Engineer: A lysine juts from the first helix of our target, a polymerase nucleotidyl transferase domain-containing protein. How does the nanobody meet it?

Target: MAKRKVKAAVEFLERCLREGGVTPSKIILFGSQAKGKATKESDIDVVIISEDFRNKDILERAAMTKDAEIRTLKKFMIPLDIITLTPEENNTSLIAAYAKMPGPSLSNKPSD

Starting nanobody: QVQLVESGGGLVQAGGSLRLSCGASGTGFVIIDMGWYRQASGKQRELVASIDIDGSTEYADSVKGRFTISRDNAKNTVYLQMNSLKPEDTAVYYCKAWLYGDDVWISYWGQGTQVTVSS

Predicted structure:
Amino acid sequence: MAKRKVKAAVEFLERCLREGGVTPSKIILFGSQAKGKATKESDIDVVIISEDFRNKDILERAAMTKDAEIRTLKKFMIPLDIITLTPEENNTSLIAAYAKMPGPSLSNKPSD
Amino acid sequence: QVQLVESGGGLVQAGGSLRLSCGASGTGFVIIDMGWYRQASGKQRELVASIDIDGSTEYADSVKGRFTISRDNAKNTVYLQMNSLKPEDTAVYYCKAWLYGDDVWISYWGQGTQVTVSS
């Protein structure tokens, strides 16, 4: 039922990213919002896939997405949990692993 | 992995017609919602037409009566029939879809196809 608001938030996030010079090829919504099991405390879990992240470290990528994240939070009042990947880093198995992890302290580093 | 593939663009004289296709390839993902967007040189990307899984459609005012969006769910494909084309319709046309499968949603943009309408 909250899927329409969450989709609107993701679409707004994408528009803000483009205005800031980041062009996503796709955005993957995963986690409780994607499974229809979200509570009012649930974050929006997304992976942003873009060629613009090539040769950018994690701090640079965070800076590239920060304004879009803040604007989306202010408009929709739902926190985002953002993972940034290049198309080459995109791995369906990795995304599925994020979607299935119940862990309490999930890092945005794909080391596990 | 799923890919969105656009086709059907090209060069056409004013008053002519083109039909764009956007199909999802790969396994396990279904197009739920689809929109055609266009971006003319130096302008922002704008919605042209959209269709949801129930077949409900929306159109930009500038294309109403000239463009028709439709879907073929068996082929996982959405079409944009563009009639009575004008030079102002010249743009790169992008399909953008919400896909669902394997407990995730994907907001996916196609690569774009150029439509050029000459006078």
């Amino acid at each position: 039922m909250a899927k329409r608001k969450v989709k609107a938030a993701v679409e707004f996030l994408e528009r803000c990213l483009r205005e800031g010079g980041v062009t996503p090829s796709k955005i993957i919504l995963f986690g409780s919002q994607a499974k229809g099991k979200a509570t009012k405390e649930s974050d929006i879990d997304v992976v942003i896939i873009s060629e613009d992240f090539r040769n950018k470290d994690i701090l640079e990528r965070a800076a590239m997405t920060k304004d879009a994240e803040i604007r989306t939070l202010k408009k929709f009042m739902i926190p985002l949990d953002i993972i940034t990947l290049t198309p080459e880093e995109n791995n369906t198995s990795l995304i599925a692993a994020y979607a299935k992890m119940p862990g309490p302290s999930l890092s945005n580093k794909p080391s596990d | 992995q799923v890919q969105l593939v656009e086709s059907g663009g090209g060069l056409v004289q004013a008053g002519g017609s083109l039909r764009l296709s956007c199909g999802a390839s790969g396994t396990g993902f279904v197009i739920i919602d689809m929109g055609w967007y266009r971006q003319a040189s130096g302008k922002q990307r704008e919605l042209v037409a959209s269709i949801d899984i129930d077949g409900s459609t929306e159109y930009a005012d500038s294309v109403k009566g000239r463009f028709t969006i439709s879907r073929d769910n068996a082929k996982n494909t959405v079409y944009l029939q563009m009639n009575s084309l004008k030079p102002e319709d010249t743009a790169v046309y992008y399909c953008k879809a919400w896909l669902y499968g394997d407990d995730v949603w994907i907001s996916y943009w196609g690569q774009g196809t150029q439509v050029t309408v000459s006078s």

Analyst: Every structure and binding effect here is computed, not measured. Numbering each chain sequentially, that is target Lys7, which pairs with binder Asp33 in CDR1 and lies against Trp98 in CDR3. Further along, the binder forms backbone hydrogen bonds with the target strand at Ser25, Ile27 and Leu29.

Engineer: With that binder as the reference, what about Val30 to Ile, Asp33 to Glu, Trp105 to Leu and Ser107 to Ala?

Analyst: Predicted binding is about unchanged, so the reference stays. Glu33 preserves the salt bridge to target Lys7, and Leu105 and Ala107 retain their strand bonds, which need only backbone atoms.

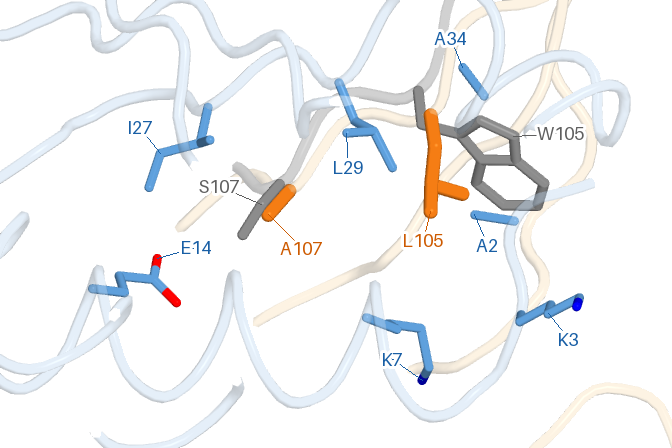
Trp105 to Leu and Ser107 to Ala near target Ile27 and Leu29, with old side chains gray, new ones orange and target residues blue. Throughout, dashed lines are the polar contacts of just the one model drawn; the discussion ignores those that don't recur across predictions.

Engineer: Asp33 to Phe, Trp105 to Asp and Tyr108 to Leu?

Analyst: A large predicted loss, with no reliable pose. Phenylalanine cannot form the salt bridge, and aspartate probably suits the nonpolar target Leu29 and Ala34 poorly.

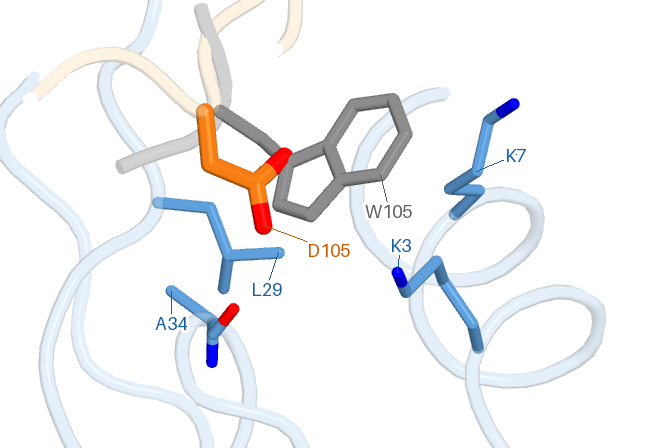
Trp105 to Asp, overlaid on the reference pose near target Leu29 and Ala34.

Engineer: Tyr100 to Glu, Val104 to Ile and Trp105 to Leu, all in CDR3?

Analyst: This variant is predicted to bind more tightly and becomes the reference. Tyr100 only grazed target Ala34, whereas Glu100 forms a salt bridge with target Lys3. Ile104 touches the strand lightly, and Leu105 keeps its backbone bond. The new charge pair may explain the gain, though it is not isolated.

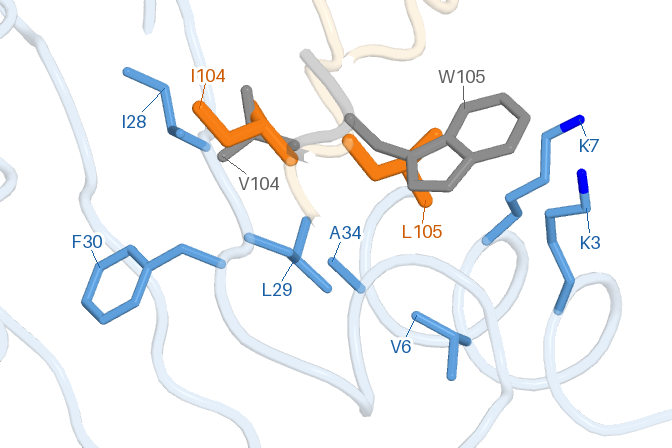
Trp105 to Leu and Val104 to Ile beside target Ile28, Leu29, Phe30 and Ala34.

Engineer: Asp103 to Ser, Leu105 to Ala and Tyr108 to Gly?

Analyst: The modelled interface deteriorates sharply. Position 103 loses its backbone bond to target Gly31, while the smaller Ala105 and Gly108 give up packing against target Ala34 and Lys26. Strand pairing alone seems insufficient.

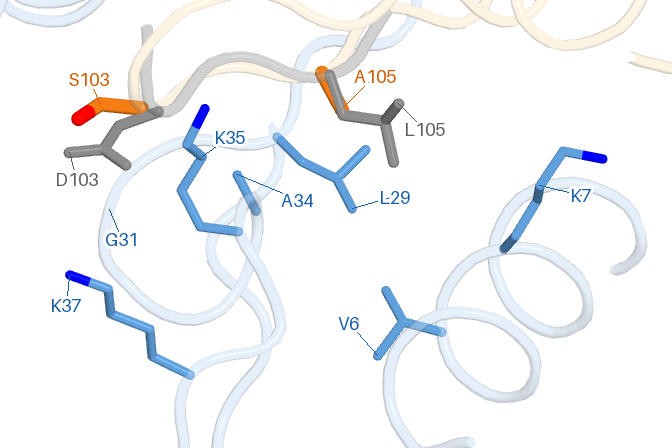
Leu105 to Ala and Asp103 to Ser near target Leu29, Gly31 and Ala34.

Engineer: Ile32 to Asp, Asp33 to Val, Asp103 to Trp and Ser107 to Asp?

Analyst: The calculation strongly disfavors it, and placement is uncertain. Valine removes the charge facing target Lys7, and Asp107 may repel target Glu14, which accepts a hydrogen bond from the reference's serine.

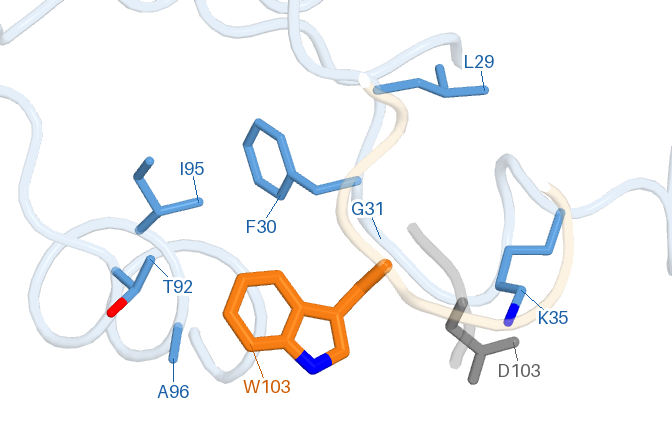
Asp103 to Trp, with target Phe30, Gly31 and Lys35.

Engineer: Trp98 to Tyr, Leu99 to Glu and Ser107 to Ala?

Analyst: No clear change is predicted, and the reference stands. Tyr98 covers less of the helix but still packs against target Lys7 and hydrogen-bonds to target Glu11. Ala107 drops the bond to target Glu14, apparently tolerably, and position 99 makes no lasting contact.

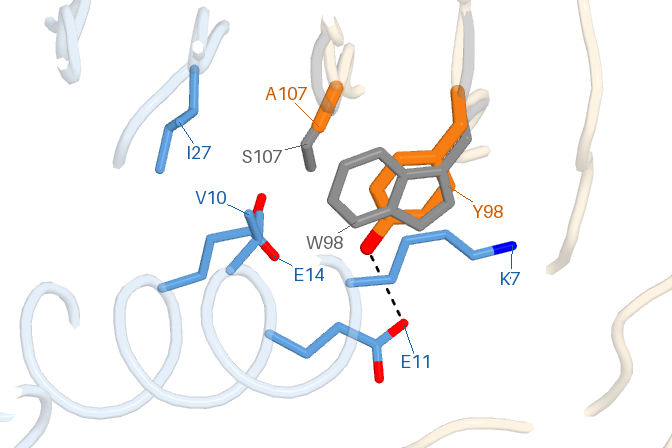
Ser107 to Ala and Trp98 to Tyr beside target Lys7, Glu11 and Glu14.

Engineer: Asp33 to Asn, Ile106 to Val and Ser107 to Leu?

Analyst: It is predicted to bind more weakly. Neutral Asn33 loses target Lys7. Val106 packs much as before, but Leu107 trades a hydrogen bond for packing against target Glu14, which also loses its salt bridge with binder Lys96. Either missing charge pair could matter.

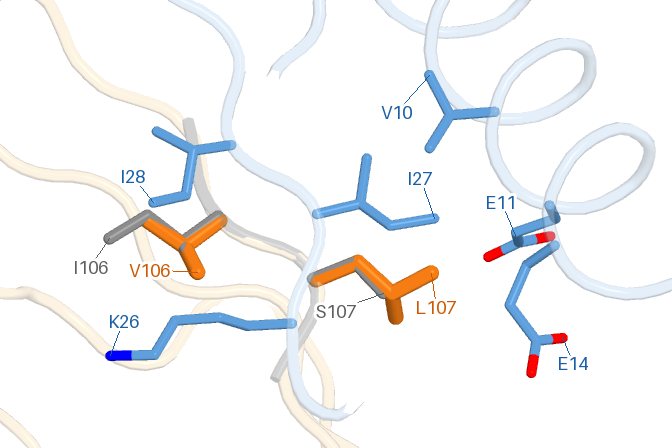
Ser107 to Leu and Ile106 to Val near target Glu14, Lys26 and Ile28.

Engineer: Asp33 to Tyr, Ile104 to Val, Ser107 to Arg and Tyr108 to Arg?

Analyst: These are expected to hurt badly, and no dependable pose emerges. The acid at 33 is gone again, and Arg108 may be repelled by target Lys26, where tyrosine packed.

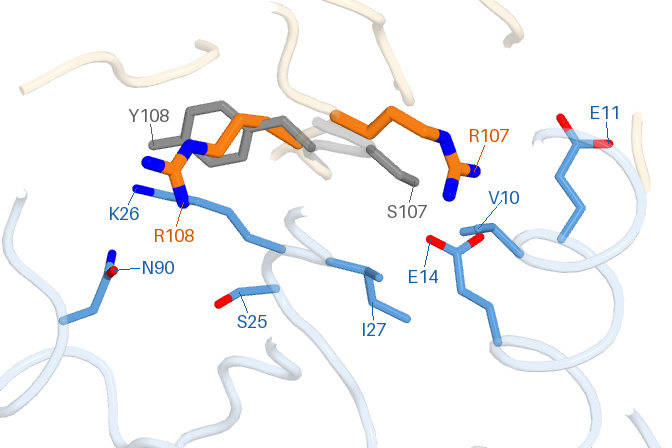
Ser107 to Arg and Tyr108 to Arg, overlaid on the reference pose near target Glu14 and Lys26.

Engineer: Ile32 to Arg, Asp103 to Ser, Ile104 to Met and Leu105 to Thr?

Analyst: A predicted loss. Met104 packs against target Ile28 and Phe30, and Thr105 adds a hydrogen bond to target Ala34's backbone. Yet Ser103 again lacks the bond to target Gly31, which may outweigh both, and Arg32 finds no partner.

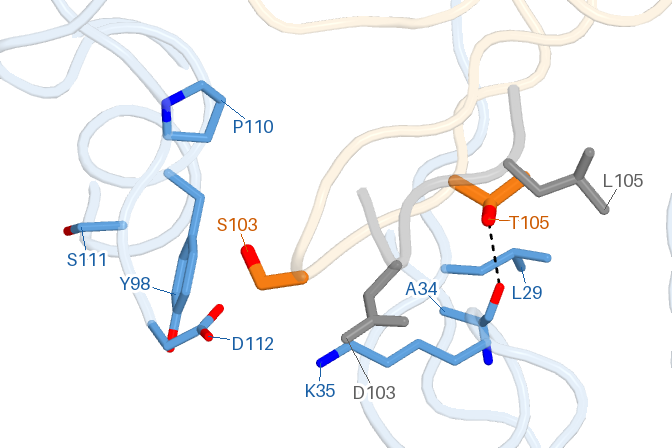
Leu105 to Thr and Asp103 to Ser near target Leu29, Ala34 and Lys35.

Engineer: Asp33 to Arg, Lys96 to Gly, Gly101 to Ser and Ile106 to Leu?

Analyst: The calculation heavily disfavors this variant and cannot place it confidently. Arg33 would put a positive charge near target Lys7, and Gly96 cannot replace lysine's salt bridges to target Glu11 and Glu14.

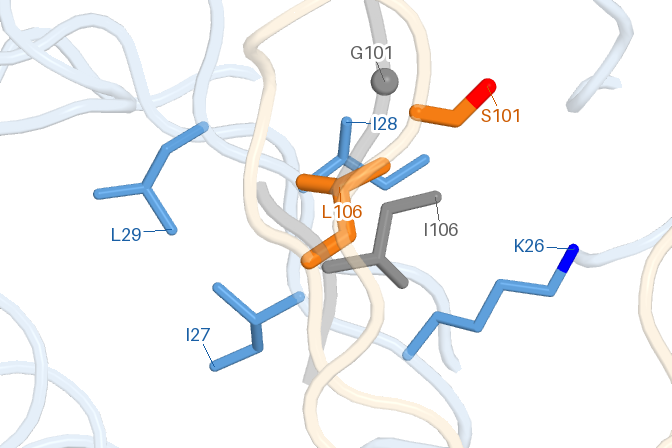
Ile106 to Leu and Gly101 to Ser, overlaid on the reference pose with target Lys26 through Leu29.

Engineer: Val30 to Ile, Asp33 to Glu, Leu99 to Glu and Tyr108 to Met?

Analyst: The modelled interface improves, making this the reference. Glu33 still pairs with target Lys7, Met108 packs against target Lys26, and binder Val2 gains a backbone hydrogen bond to that lysine. Positions 30 and 99 make no lasting contact, and target Glu11 loses its bonds to binder Lys96 and Trp98, so the contacts do not clearly explain the gain.

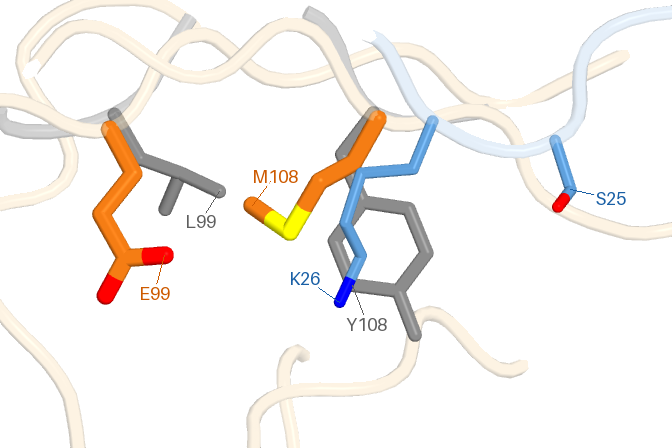
Tyr108 to Met and Leu99 to Glu, with target Ser25 and Lys26.

Engineer: Lys96 to Glu, Asp103 to Gly, Ile106 to Leu and Ser107 to Arg?

Analyst: Binding is predicted to be much weaker. Arg107 takes over the salt bridge to target Glu14 that position 96 gives up, and Leu106 keeps its packing. But Gly103 loses target Gly31 and binder Glu33 loses target Lys7, suggesting one replacement bridge is not enough.

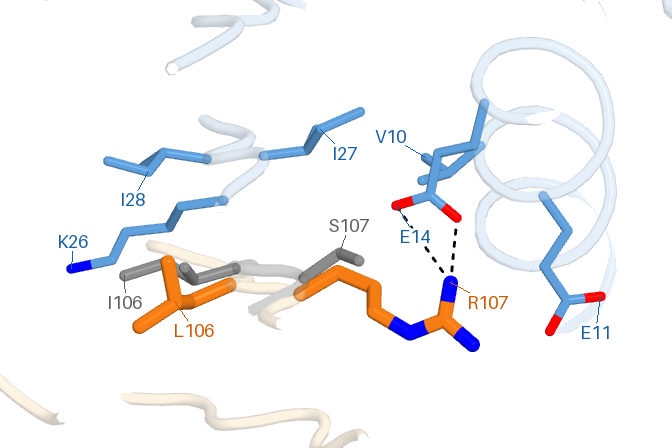
Ser107 to Arg and Ile106 to Leu near target Glu14, Lys26 and Ile28.

Engineer: Glu33 to Asp, Trp98 to Gly and Ile104 to Glu?

Analyst: A steep predicted loss, without a trustworthy pose. Aspartate worked at 33 earlier, so the likelier causes are removing the ring from the target helix and putting charge against nonpolar target Ile28 and Phe30.

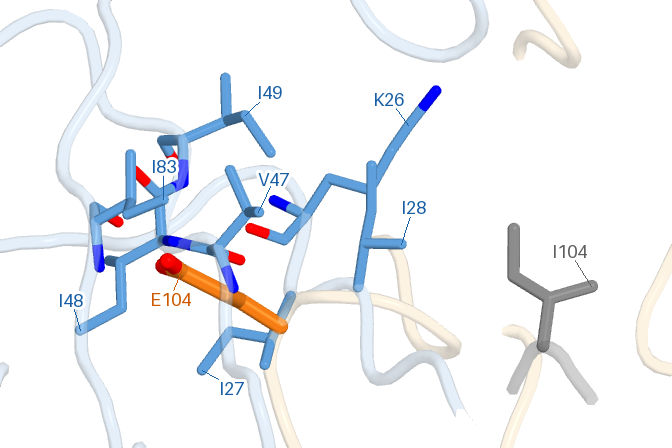
Ile104 to Glu, overlaid on the reference pose with target Lys26, Ile27 and Ile28.

Engineer: Asp103 to Gly, Leu105 to Lys, Ile106 to Arg and Ser107 to Phe?

Analyst: Together they are expected to hurt greatly, and the pose is unresolved. Two nonpolar side chains along the strand become positive, probably a poor match for a target surface already carrying Lys7 and Lys26.

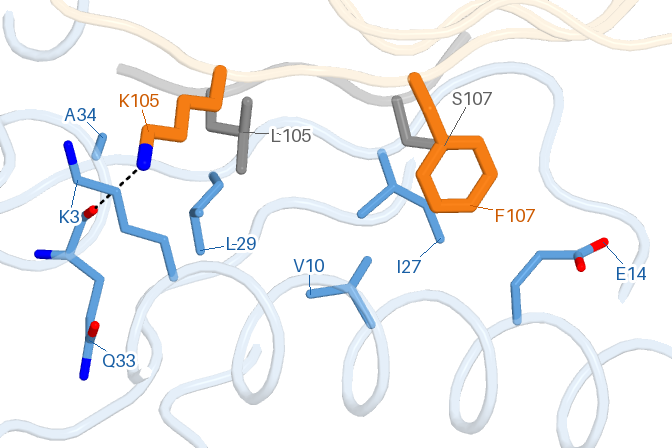
Leu105 to Lys and Ser107 to Phe near target Glu14, Ile27 and Leu29.

Engineer: Ile32 to Glu, Trp98 to Lys and Asp102 to Trp?

Analyst: The modelled interface deteriorates severely. Lys98 gains a salt bridge to target Glu11 but loses tryptophan's packing across the helix. The pose shifts, binder Glu33 parts from target Lys7, and neither Glu32 nor Trp102 makes a firm contact. A ring seems more useful at 98 than a charge.

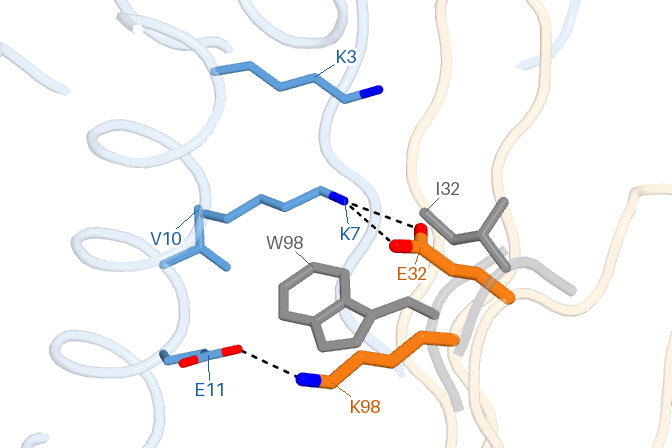
Trp98 to Lys and Ile32 to Glu near target Lys7, Val10 and Glu11.

Engineer: Glu33 to Asp, Glu100 to Tyr, Leu105 to Trp and Met108 to Tyr?

Analyst: These four reversions are predicted to bind far more weakly. Trp105 touches more of the target, and Asp33 and Tyr108 keep their partners, but Tyr100 forfeits salt bridges to target Lys3 and Lys35. That fits a role for Glu100 without proving it.

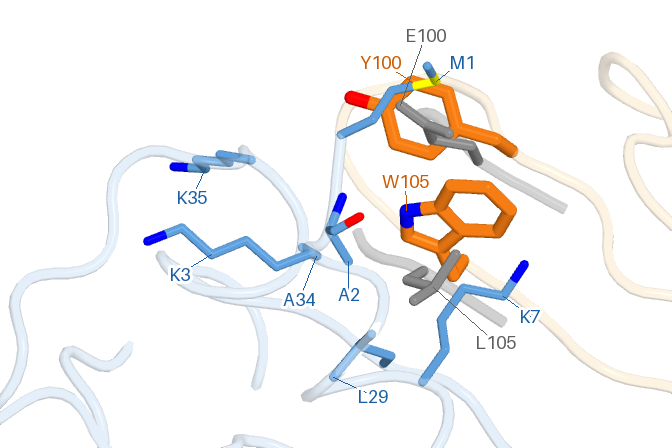
Leu105 to Trp and Glu100 to Tyr near target Met1, Lys3 and Lys35.

Engineer: Which design comes out best, and what does this target want?

Analyst: The best carries Ile30, Glu33, Glu99, Glu100, Ile104, Leu105 and Met108. It is predicted to bind far more tightly than the start, with a confidently modelled interface.

Final nanobody: QVQLVESGGGLVQAGGSLRLSCGASGTGFIIIEMGWYRQASGKQRELVASIDIDGSTEYADSVKGRFTISRDNAKNTVYLQMNSLKPEDTAVYYCKAWEEGDDILISMWGQGTQVTVSS

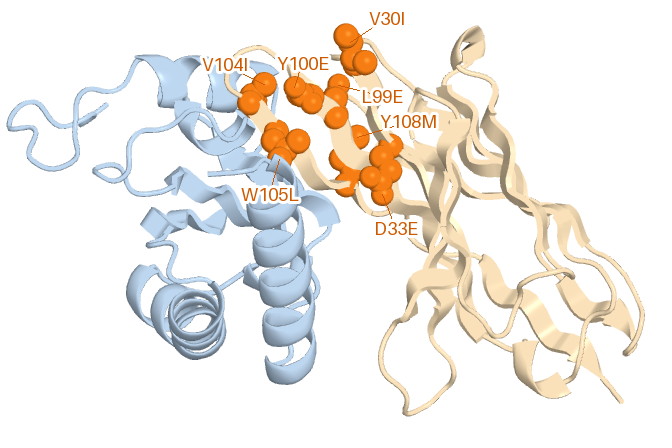
The final complex, target pale blue and binder pale orange, with side chains changed from the start as orange spheres.

Analyst: The predictions favor a binder that pairs with the target strand through the backbone of 105, 107 and 109, with nonpolar side chains at 104 to 106 and 108, a small one at 107, and Asp103 bonding to target Gly31. They favor an acid at 33 for target Lys7, glutamate at 100 for target Lys3 and Lys35, lysine at 96 for target Glu14, and an aromatic ring at 98 against the helix. Since swaps come in groups, each preference is an inference. The calculation disfavors variants that remove those charge pairs, strip away packing, or put charged side chains along the strand.